A tyrosine in a loop, flanked by helices and close to an exposed strand, marked the binding site on the target, a stress-response A/B barrel domain-containing protein from Verrucomicrobiaceae.

Target sequence: MHSYHVYFTPKDGVSDRELLTQVHQFMEGQFGSNLAISYRVLRMTNKASCGDLPDFHLIVDYASEADIQCAFQNMKAHYREEPHAPLMKMVSTFRVAFSKDETPEATL

Starting 72-residue minibinder: SLEETRALFEQSVEEIHRIADENGLSEAHRQEAIDFARLIYEQNRDDLEELKDYLMFMFQYMAQLIYAEQNQ

Here is the predicted structure of the unmutated complex.
């Protein structure tokens, strides 16, 4: 499993509710294309030693790196369209990362 | 202003080169990122705030290109 991670902060004047509504609308579009397997939106309630992280974390799971590429090519082609464009206008900053699941199949 | 949007675009191209150098991004993908940044600039040169927002996505797209190269 390959995952796409976004750590993000709402712009001044954008409520958490408005932002989260738009994130879910955006993610529903991603499932409509059959690329994303699942997603979660997390609010960071305690950053512990990672105090500079943004307050929100989106995790999107894909079956392969190729599916991530396809999803990003589609977002690039439609970068100024709904639902992508409204979301981009709501965040002041975001940081992105990509991961591959390295969880070994444990002998239990 | 048009001067502010031009300056932001020029700064973004410099940043693309820096990121590409740091991560060993291929010349083809480096040029793709620059071409996308130029398209974004040309389509949004009259609106600095929208330009900032869409260039932020361009850097996210560039991060995906780097990840793709690292995974072959």
């Amino acid at each position: 499993m390959h995952s796409y991670h976004v750590y993000f902060t709402p712009k001044d004047g954008v409520s958490d509710r408005e932002l989260l509504t738009q994130v879910h609308q955006f993610m529903e579009g991603q499932f409509g294309s059959n690329l994303a397997i699942s997603y979660r939106v997390l609010r960071m309630t305690n950053k512990a030693s990672c105090g500079d992280l943004p307050d929100f974390h989106l995790i999107v799971d894909y079956a392969s790196e190729a599916d991530i590429q396809c999803a990003f090519q589609n977002m690039k082609a439609h970068y100024r369209e709904e639902p992508h464009a409204p979301l981009m206008k709501m965040v002041s900053t975001f940081r992105v990362a990509f991961s591959k699941d390295e969880t070994p199949e444990a002998t239990l | 202003s048009l001067e502010e949007t031009r300056a932001l675009f020029e700064q973004s191209v410099e940043e693309i080169h820096r990121i590409a150098d740091e991560n060993g991004l291929s010349e083809a993908h480096r040029q793709e990122a620059i071409d996308f940044a130029r398209l974004i600039y040309e389509q949004n040169r009259d609106d600095l705030e929208e330009l900032k927002d869409y260039l932020m996505f361009m850097f996210q797209y560039m991060a995906q290109l780097i990840y793709a190269e690292q995974n072959q």

That tyrosine, Y79, met binder F36, I40, Q43, N44, Y54 and F57. The binder's third helix ran past target M88, F94, V96, F72 and F98. Each candidate was compared with its parent, the best design up to that point. Structures and outcomes alike were computed, with no assay behind any verdict.

## Candidate 1: D53S

The binder mutation D53S scored level with the parent and was not kept. Aspartate had formed a salt bridge with target K11 and touched M88, whereas serine made only a hydrogen bond to K11. The charge pair therefore seemed dispensable.

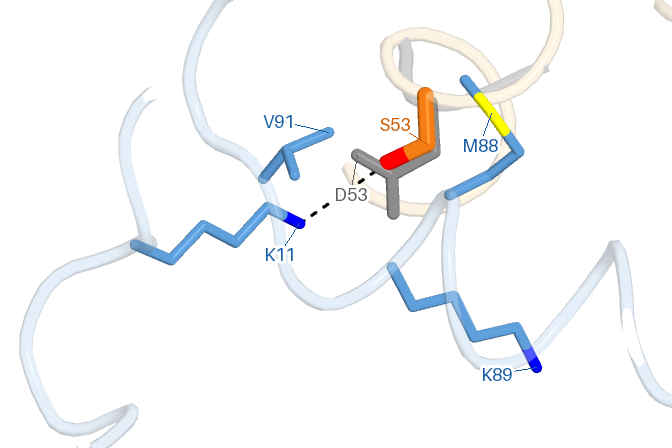
D53S near target K11 and M88, with the old side chain gray, the new one orange and target residues blue. The close-ups each come from a single predicted structure, whose polar contacts are dashed; the text goes by what most predictions agree on, which may be fewer bonds.

## Candidate 2: M56R, Q64M, A68K

Together, M56R, Q64M and A68K had a positive predicted effect and gave a new parent. R56 gave up methionine's contact with target T93, kept F94 and hydrogen-bonded to the V91 backbone. M64 lay against target Q69, F72 and F98, as glutamine had, but its nonpolar chain plausibly suited the two rings better. K68, like alanine, touched target Q69. The gain could not be assigned to one mutation.

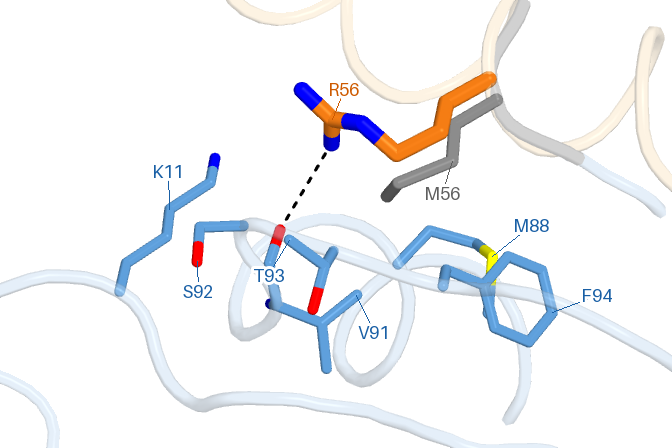
M56R beside target V91, T93 and F94.

## Candidate 3: Q43R, N44W

With Q43R and N44W, the candidate scored far below the parent. Both original amides had hydrogen-bonded to target Y79, and Q43 also had a backbone hydrogen bond with R80. All these bonds vanished. W44 leaned on both target residues, while R43 brought its positive charge close to R80. Lost bonds and repulsion probably outweighed the added bulk.

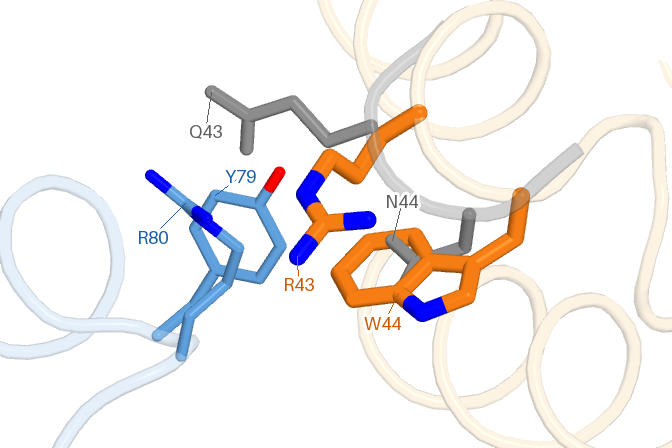
Q43R and N44W at target Y79 and R80.

## Candidate 4: D53E, Y54Q, F57Y

The predicted effect of D53E, Y54Q and F57Y was negative. E53 formed salt bridges with both target K11 and K89, but Q54 retained only Y79 of the tyrosine's partners, losing R80 and A85. Y57 gained a hydrogen bond to the target A85 backbone and left K76 and F94. Binder N44 also lost its bond to Y79. The new polar contacts apparently did not repay these losses.

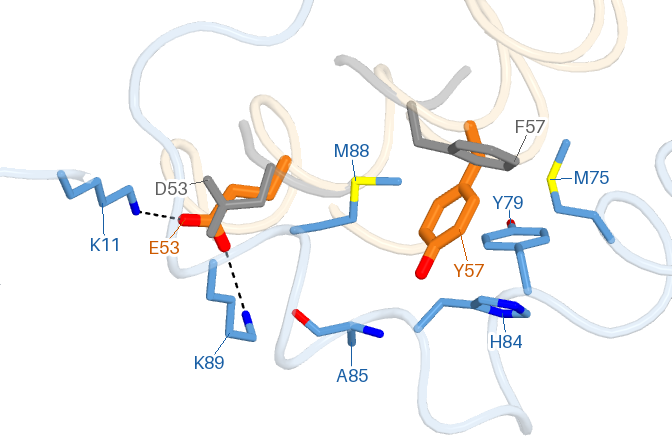
F57Y and D53E among target K11, Y79, A85, M88 and K89.

## Candidate 5: Y54H

Y54H had a neutral predicted effect, so the parent stood. Histidine touched target Y79, R80 and A85 just as tyrosine had, suggesting that a smaller ring could cover this patch.

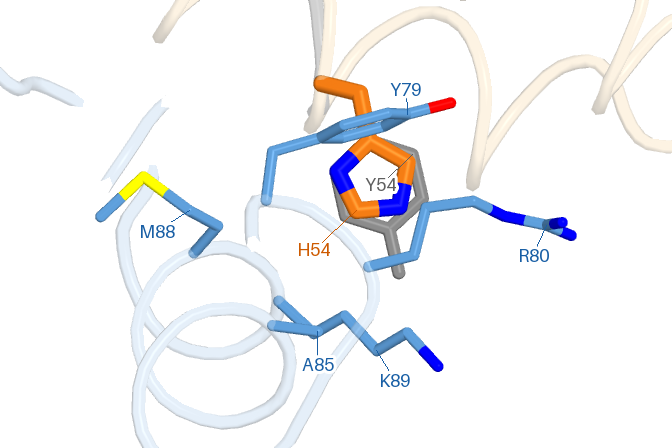
Y54H against target Y79, R80 and A85.

## Candidate 6: F36S, I40M, Q60V

Combining F36S, I40M and Q60V put the candidate far below the parent. S36 hydrogen-bonded to target K76, but neither it nor M40 preserved the old contact with Y79, and binder Q43 came away from Y79 and R80. V60 traded glutamine's hydrogen bonds to the target F94 and V96 backbone for contact with Y4 and F72. The stripping of partners from Y79 was a likely cause, though not an isolated one.

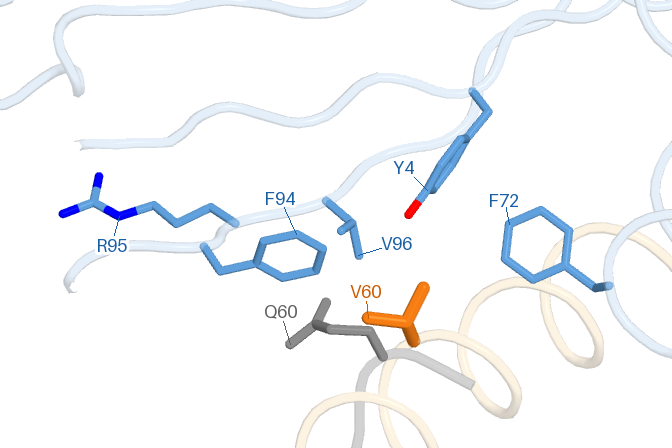
Q60V near target Y4, F72, F94 and V96.

## Candidate 7: I40M, Q43L, Q60T

I40M, Q43L and Q60T produced a large negative predicted effect. M40 still reached target Y79, but leucine could not reproduce the hydrogen bonds of Q43 and only grazed R80. Binder F36 and N44 lost their hold on Y79 too. T60 met target Y4, F72 and V96 without glutamine's backbone bonds. Again, a weakened grip on the loop accompanied the fall.

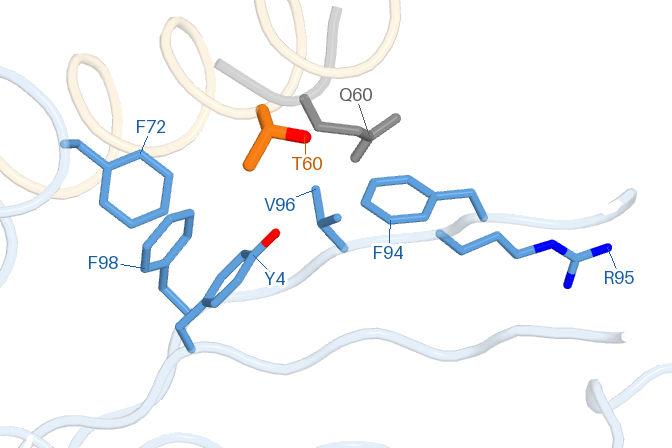
Q60T near target Y4, F72 and V96.

## Candidate 8: Q43E, M64R

The pair Q43E and M64R scored below the parent. E43 kept the hydrogen bond to target Y79 and replaced the backbone bond with R80 by a salt bridge. R64 paired with target E65 and hydrogen-bonded to Q69 while still lying against F72 and F98. Placing a charge beside those rings may have cost more than the new bonds returned.

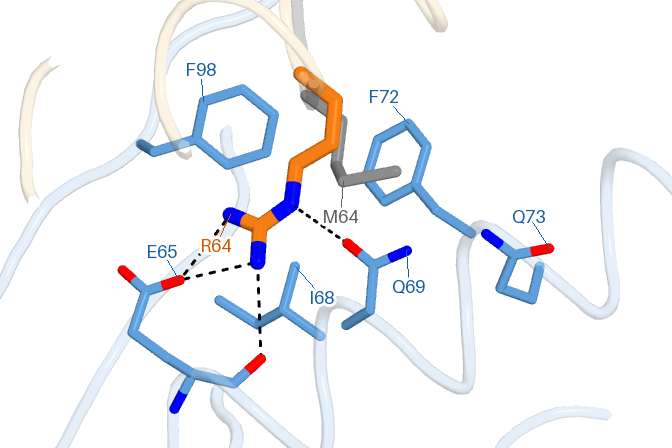
M64R among target E65, Q69, F72 and F98.

## Candidate 9: D53S, M64Q, N71Q

For D53S, M64Q and N71Q, the predicted effect was negative. S53 exchanged the salt bridge with target K11 for a hydrogen bond to the M88 backbone, and Q71 made fuller contact with target E65. Q64 kept methionine's neighbors, target Q69, F72 and F98. Since D53S alone had been neutral, suspicion fell on the more polar residue at 64, although N71Q could not be excluded.

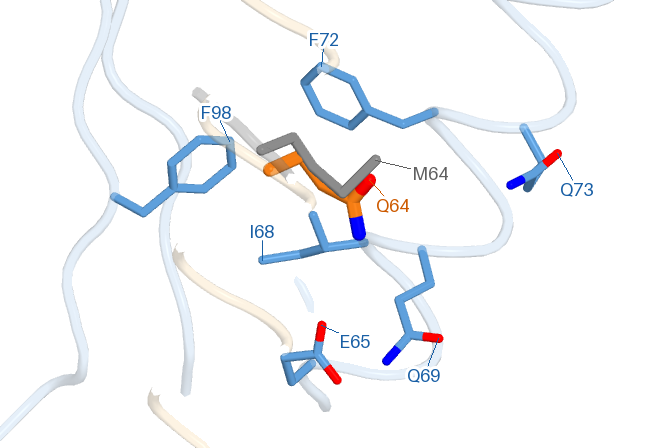
M64Q beside target Q69, F72 and F98.

## Candidate 10: Q60A

Q60A scored above the parent and replaced it. Alanine gave up the hydrogen bonds to the target F94 and V96 backbone, along with contact with R95, yet still touched F94 and V96. Meanwhile, binder R56 gained a bond to the target M88 backbone and contact with V91, and binder F57 shifted from target Y79 and F94 to F72. A small side chain probably let the helix settle better against the strand. The lost bonds were evidently expendable, making them a poor explanation for candidates 6 and 7.

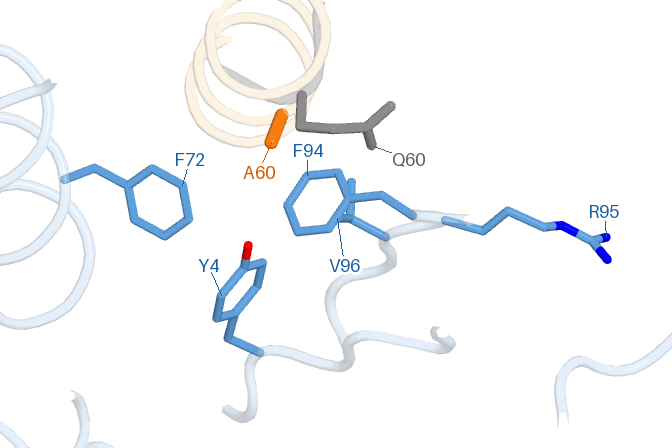
Q60A facing target F94, R95 and V96.

## Candidate 11: Y54D, M64Q

Y54D with M64Q fell below the new parent. Aspartate, like glutamine earlier at 54, touched target Y79 but lost R80 and A85. Q64 kept the same partners as methionine, while binder N44 lost its bond to target Y79 and binder F57 left M88. Either the missing ring or the added polarity at 64 could have been responsible.

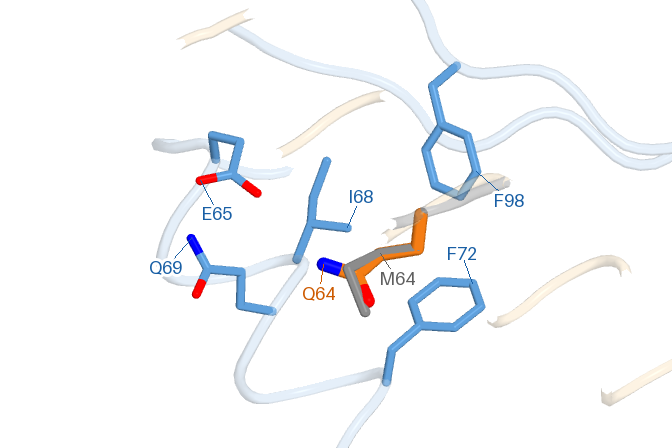
M64Q against target Q69, F72 and F98.

## Candidate 12: R56P, A60R, A63M

The predicted effect of R56P, A60R and A63M was strongly negative. Proline removed arginine's hydrogen bonds to the backbone of target M88, V91 and S92, only brushed M88, and may have distorted the helix. R60 added a bond to target Y4, and M63 touched V96 where alanine had touched F98. Two long side chains replacing alanines may also have crowded the interface.

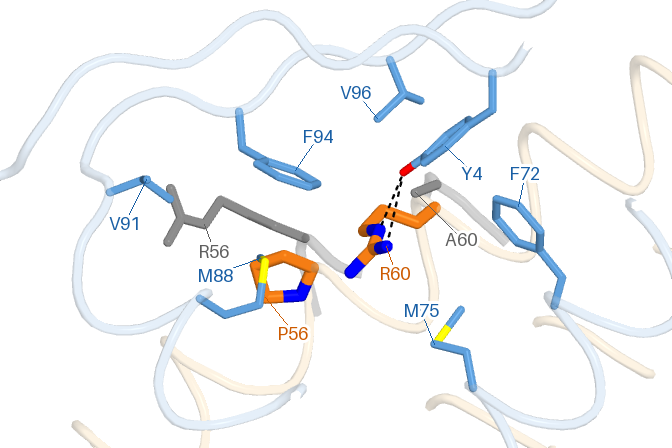
A60R and R56P near target Y4, M88, V91, F94 and V96.

## Candidate 13: Q43K, F57W, A60Y

A candidate carrying Q43K, F57W and A60Y scored far below the parent. K43 lost glutamine's hydrogen bonds to target Y79 and R80. W57 swapped target F72 and K76 for Y79, and Y60 extended to target V6 and F72, while binder R56 and A63 lost contact with F94 and F98, respectively. The larger rings may have displaced their neighbors, compounding the loss at the loop.

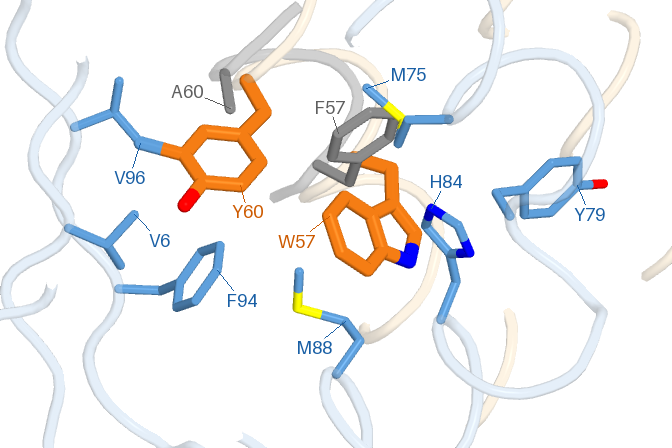
F57W and A60Y among target V6, M75, M88, F94 and V96.

## Candidate 14: F57Y, K68F

F57Y and K68F left the prediction essentially unchanged and were not retained. Y57 kept target M75, H84 and M88, traded F72 and K76 for Y79, and hydrogen-bonded to the H84 backbone. F68 lost lysine's bond to target Q69 but gained contact with I68. Tyrosine thus appeared tolerable at 57, and less likely to explain candidate 4, unless the two mutations offset each other here.

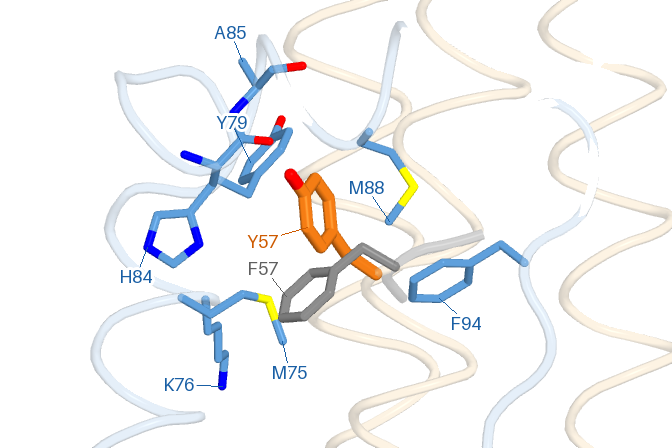
F57Y near target M75, Y79, H84 and M88.

## Candidate 15: Q43Y, R56Y, K68L

Q43Y, R56Y and K68L had a negative predicted effect. Y43 touched target R80 without hydrogen bonding, and binder N44 lost its bond to Y79. Y56 kept the target S92 backbone bond and F94 contact, but not the bonds to M88 and V91. L68 lost the bond to target Q69, as F68 had in a neutral candidate, so positions 43 and 56 seemed the likelier causes.

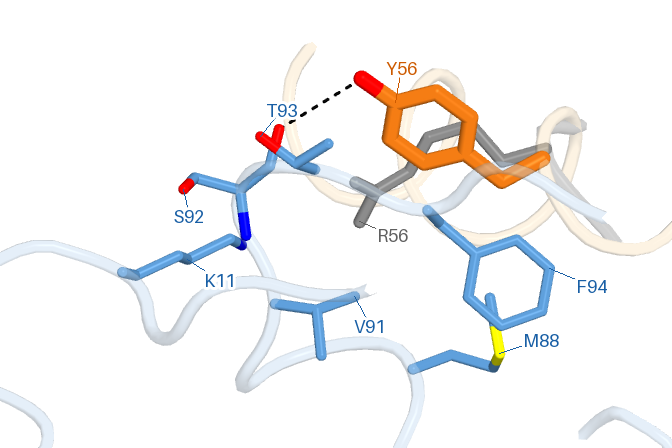
R56Y beside target M88, V91, S92 and F94.

## Candidate 16: Y54H, M62Q

With Y54H and M62Q, the predicted effect was positive, and both passed into the parent. H54 kept target Y79 and A85 but lost R80, and neither residue at 62 had a lasting target contact. The contacts did not explain the gain. Y54H had been neutral in an earlier parent, so M62Q may have acted indirectly, or histidine may have fitted better after Q60A.

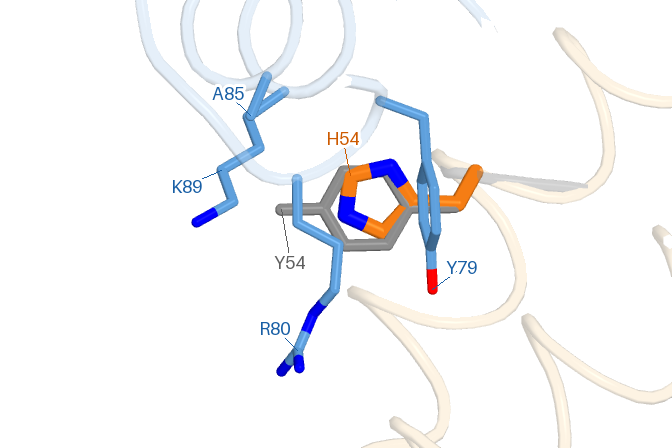
Y54H near target Y79, R80 and A85.

## Candidate 17: Q43E, Y61F

Q43E plus Y61F scored about even with the parent, which remained in place. E43 again kept the bond to target Y79 and formed a salt bridge with R80. F61 lost the hydroxyl's bond to target Q73 but still lay against F72, Q73 and K76, suggesting that the ring mattered more. The tolerance of glutamate here pointed toward M64R as the liability in candidate 8.

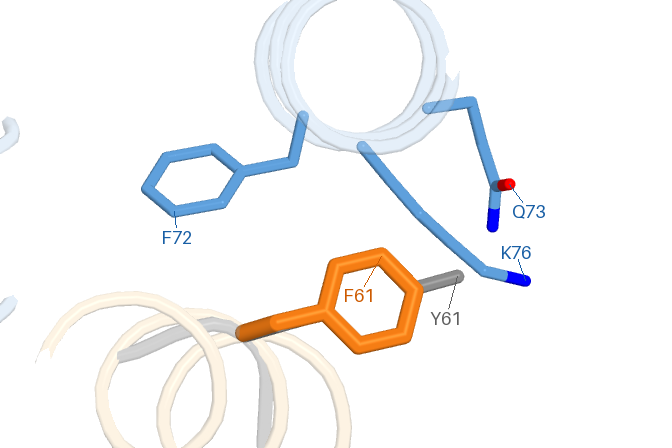
Y61F against target F72, Q73 and K76.

## Candidate 18: F36Y, Y61G, K68E

F36Y, Y61G and K68E scored far below the parent. The complex could not be modelled with confidence, so new contacts were unknown. In the parent, F36 had met target K76 and Y79, Y61 had covered F72, Q73 and K76, and K68 had touched E65 and Q69. Glycine removed a ring and tends to destabilize helices, while glutamate might have repelled target E65.

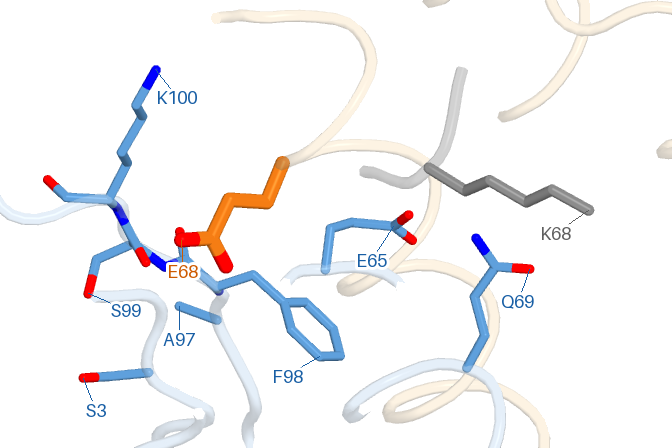
K68E, laid onto the parent's pose, near target E65 and Q69.

## The resulting design

Candidate 16 was the best overall. It carried Y54H, M56R, Q60A, M62Q, Q64M and A68K, scored far above the starting design and had a confidently predicted interface.

Final sequence: SLEETRALFEQSVEEIHRIADENGLSEAHRQEAIDFARLIYEQNRDDLEELKDHLRFMFAYQAMLIYKEQNQ

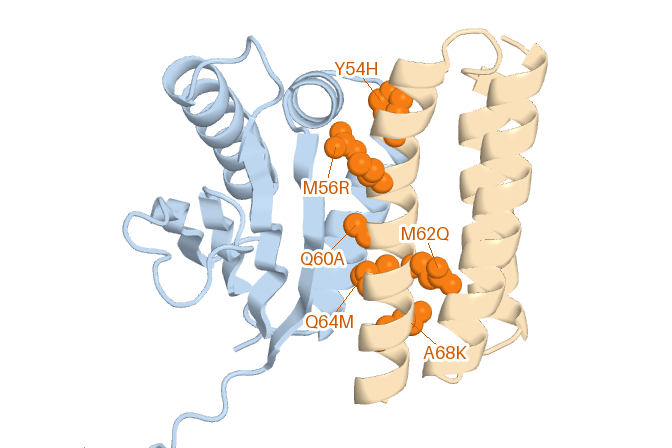
The final complex, with the target pale blue, the binder pale orange and side chains that differ from the start as orange spheres.

At target Y79 and R80, the predictions favored binder F36 and I40 for nonpolar contact, with Q43 and N44 for hydrogen bonds. Glutamate appeared acceptable at 43, but every candidate with a basic, aliphatic or aromatic residue there scored below its parent. Position 54 seemed to need a ring, histidine or tyrosine, that reached target A85, while the charge at 53 looked optional.

Along the target strand, the predictions favored arginine at binder 56 to reach the backbone, and alanine at 60 against F94 and V96, the one gain isolated by a single mutation. They also favored aromatic rings at 57 and 61, facing target M88 and F72, and methionine at 64 between F72 and F98. Position 68 seemed more permissive, accepting lysine or phenylalanine. Judging mostly from combined mutations, the changes to avoid were bulk at 60, a polar or charged residue at 64, proline or glycine in the third helix, and extra salt bridges bought at the expense of the contacts around target Y79.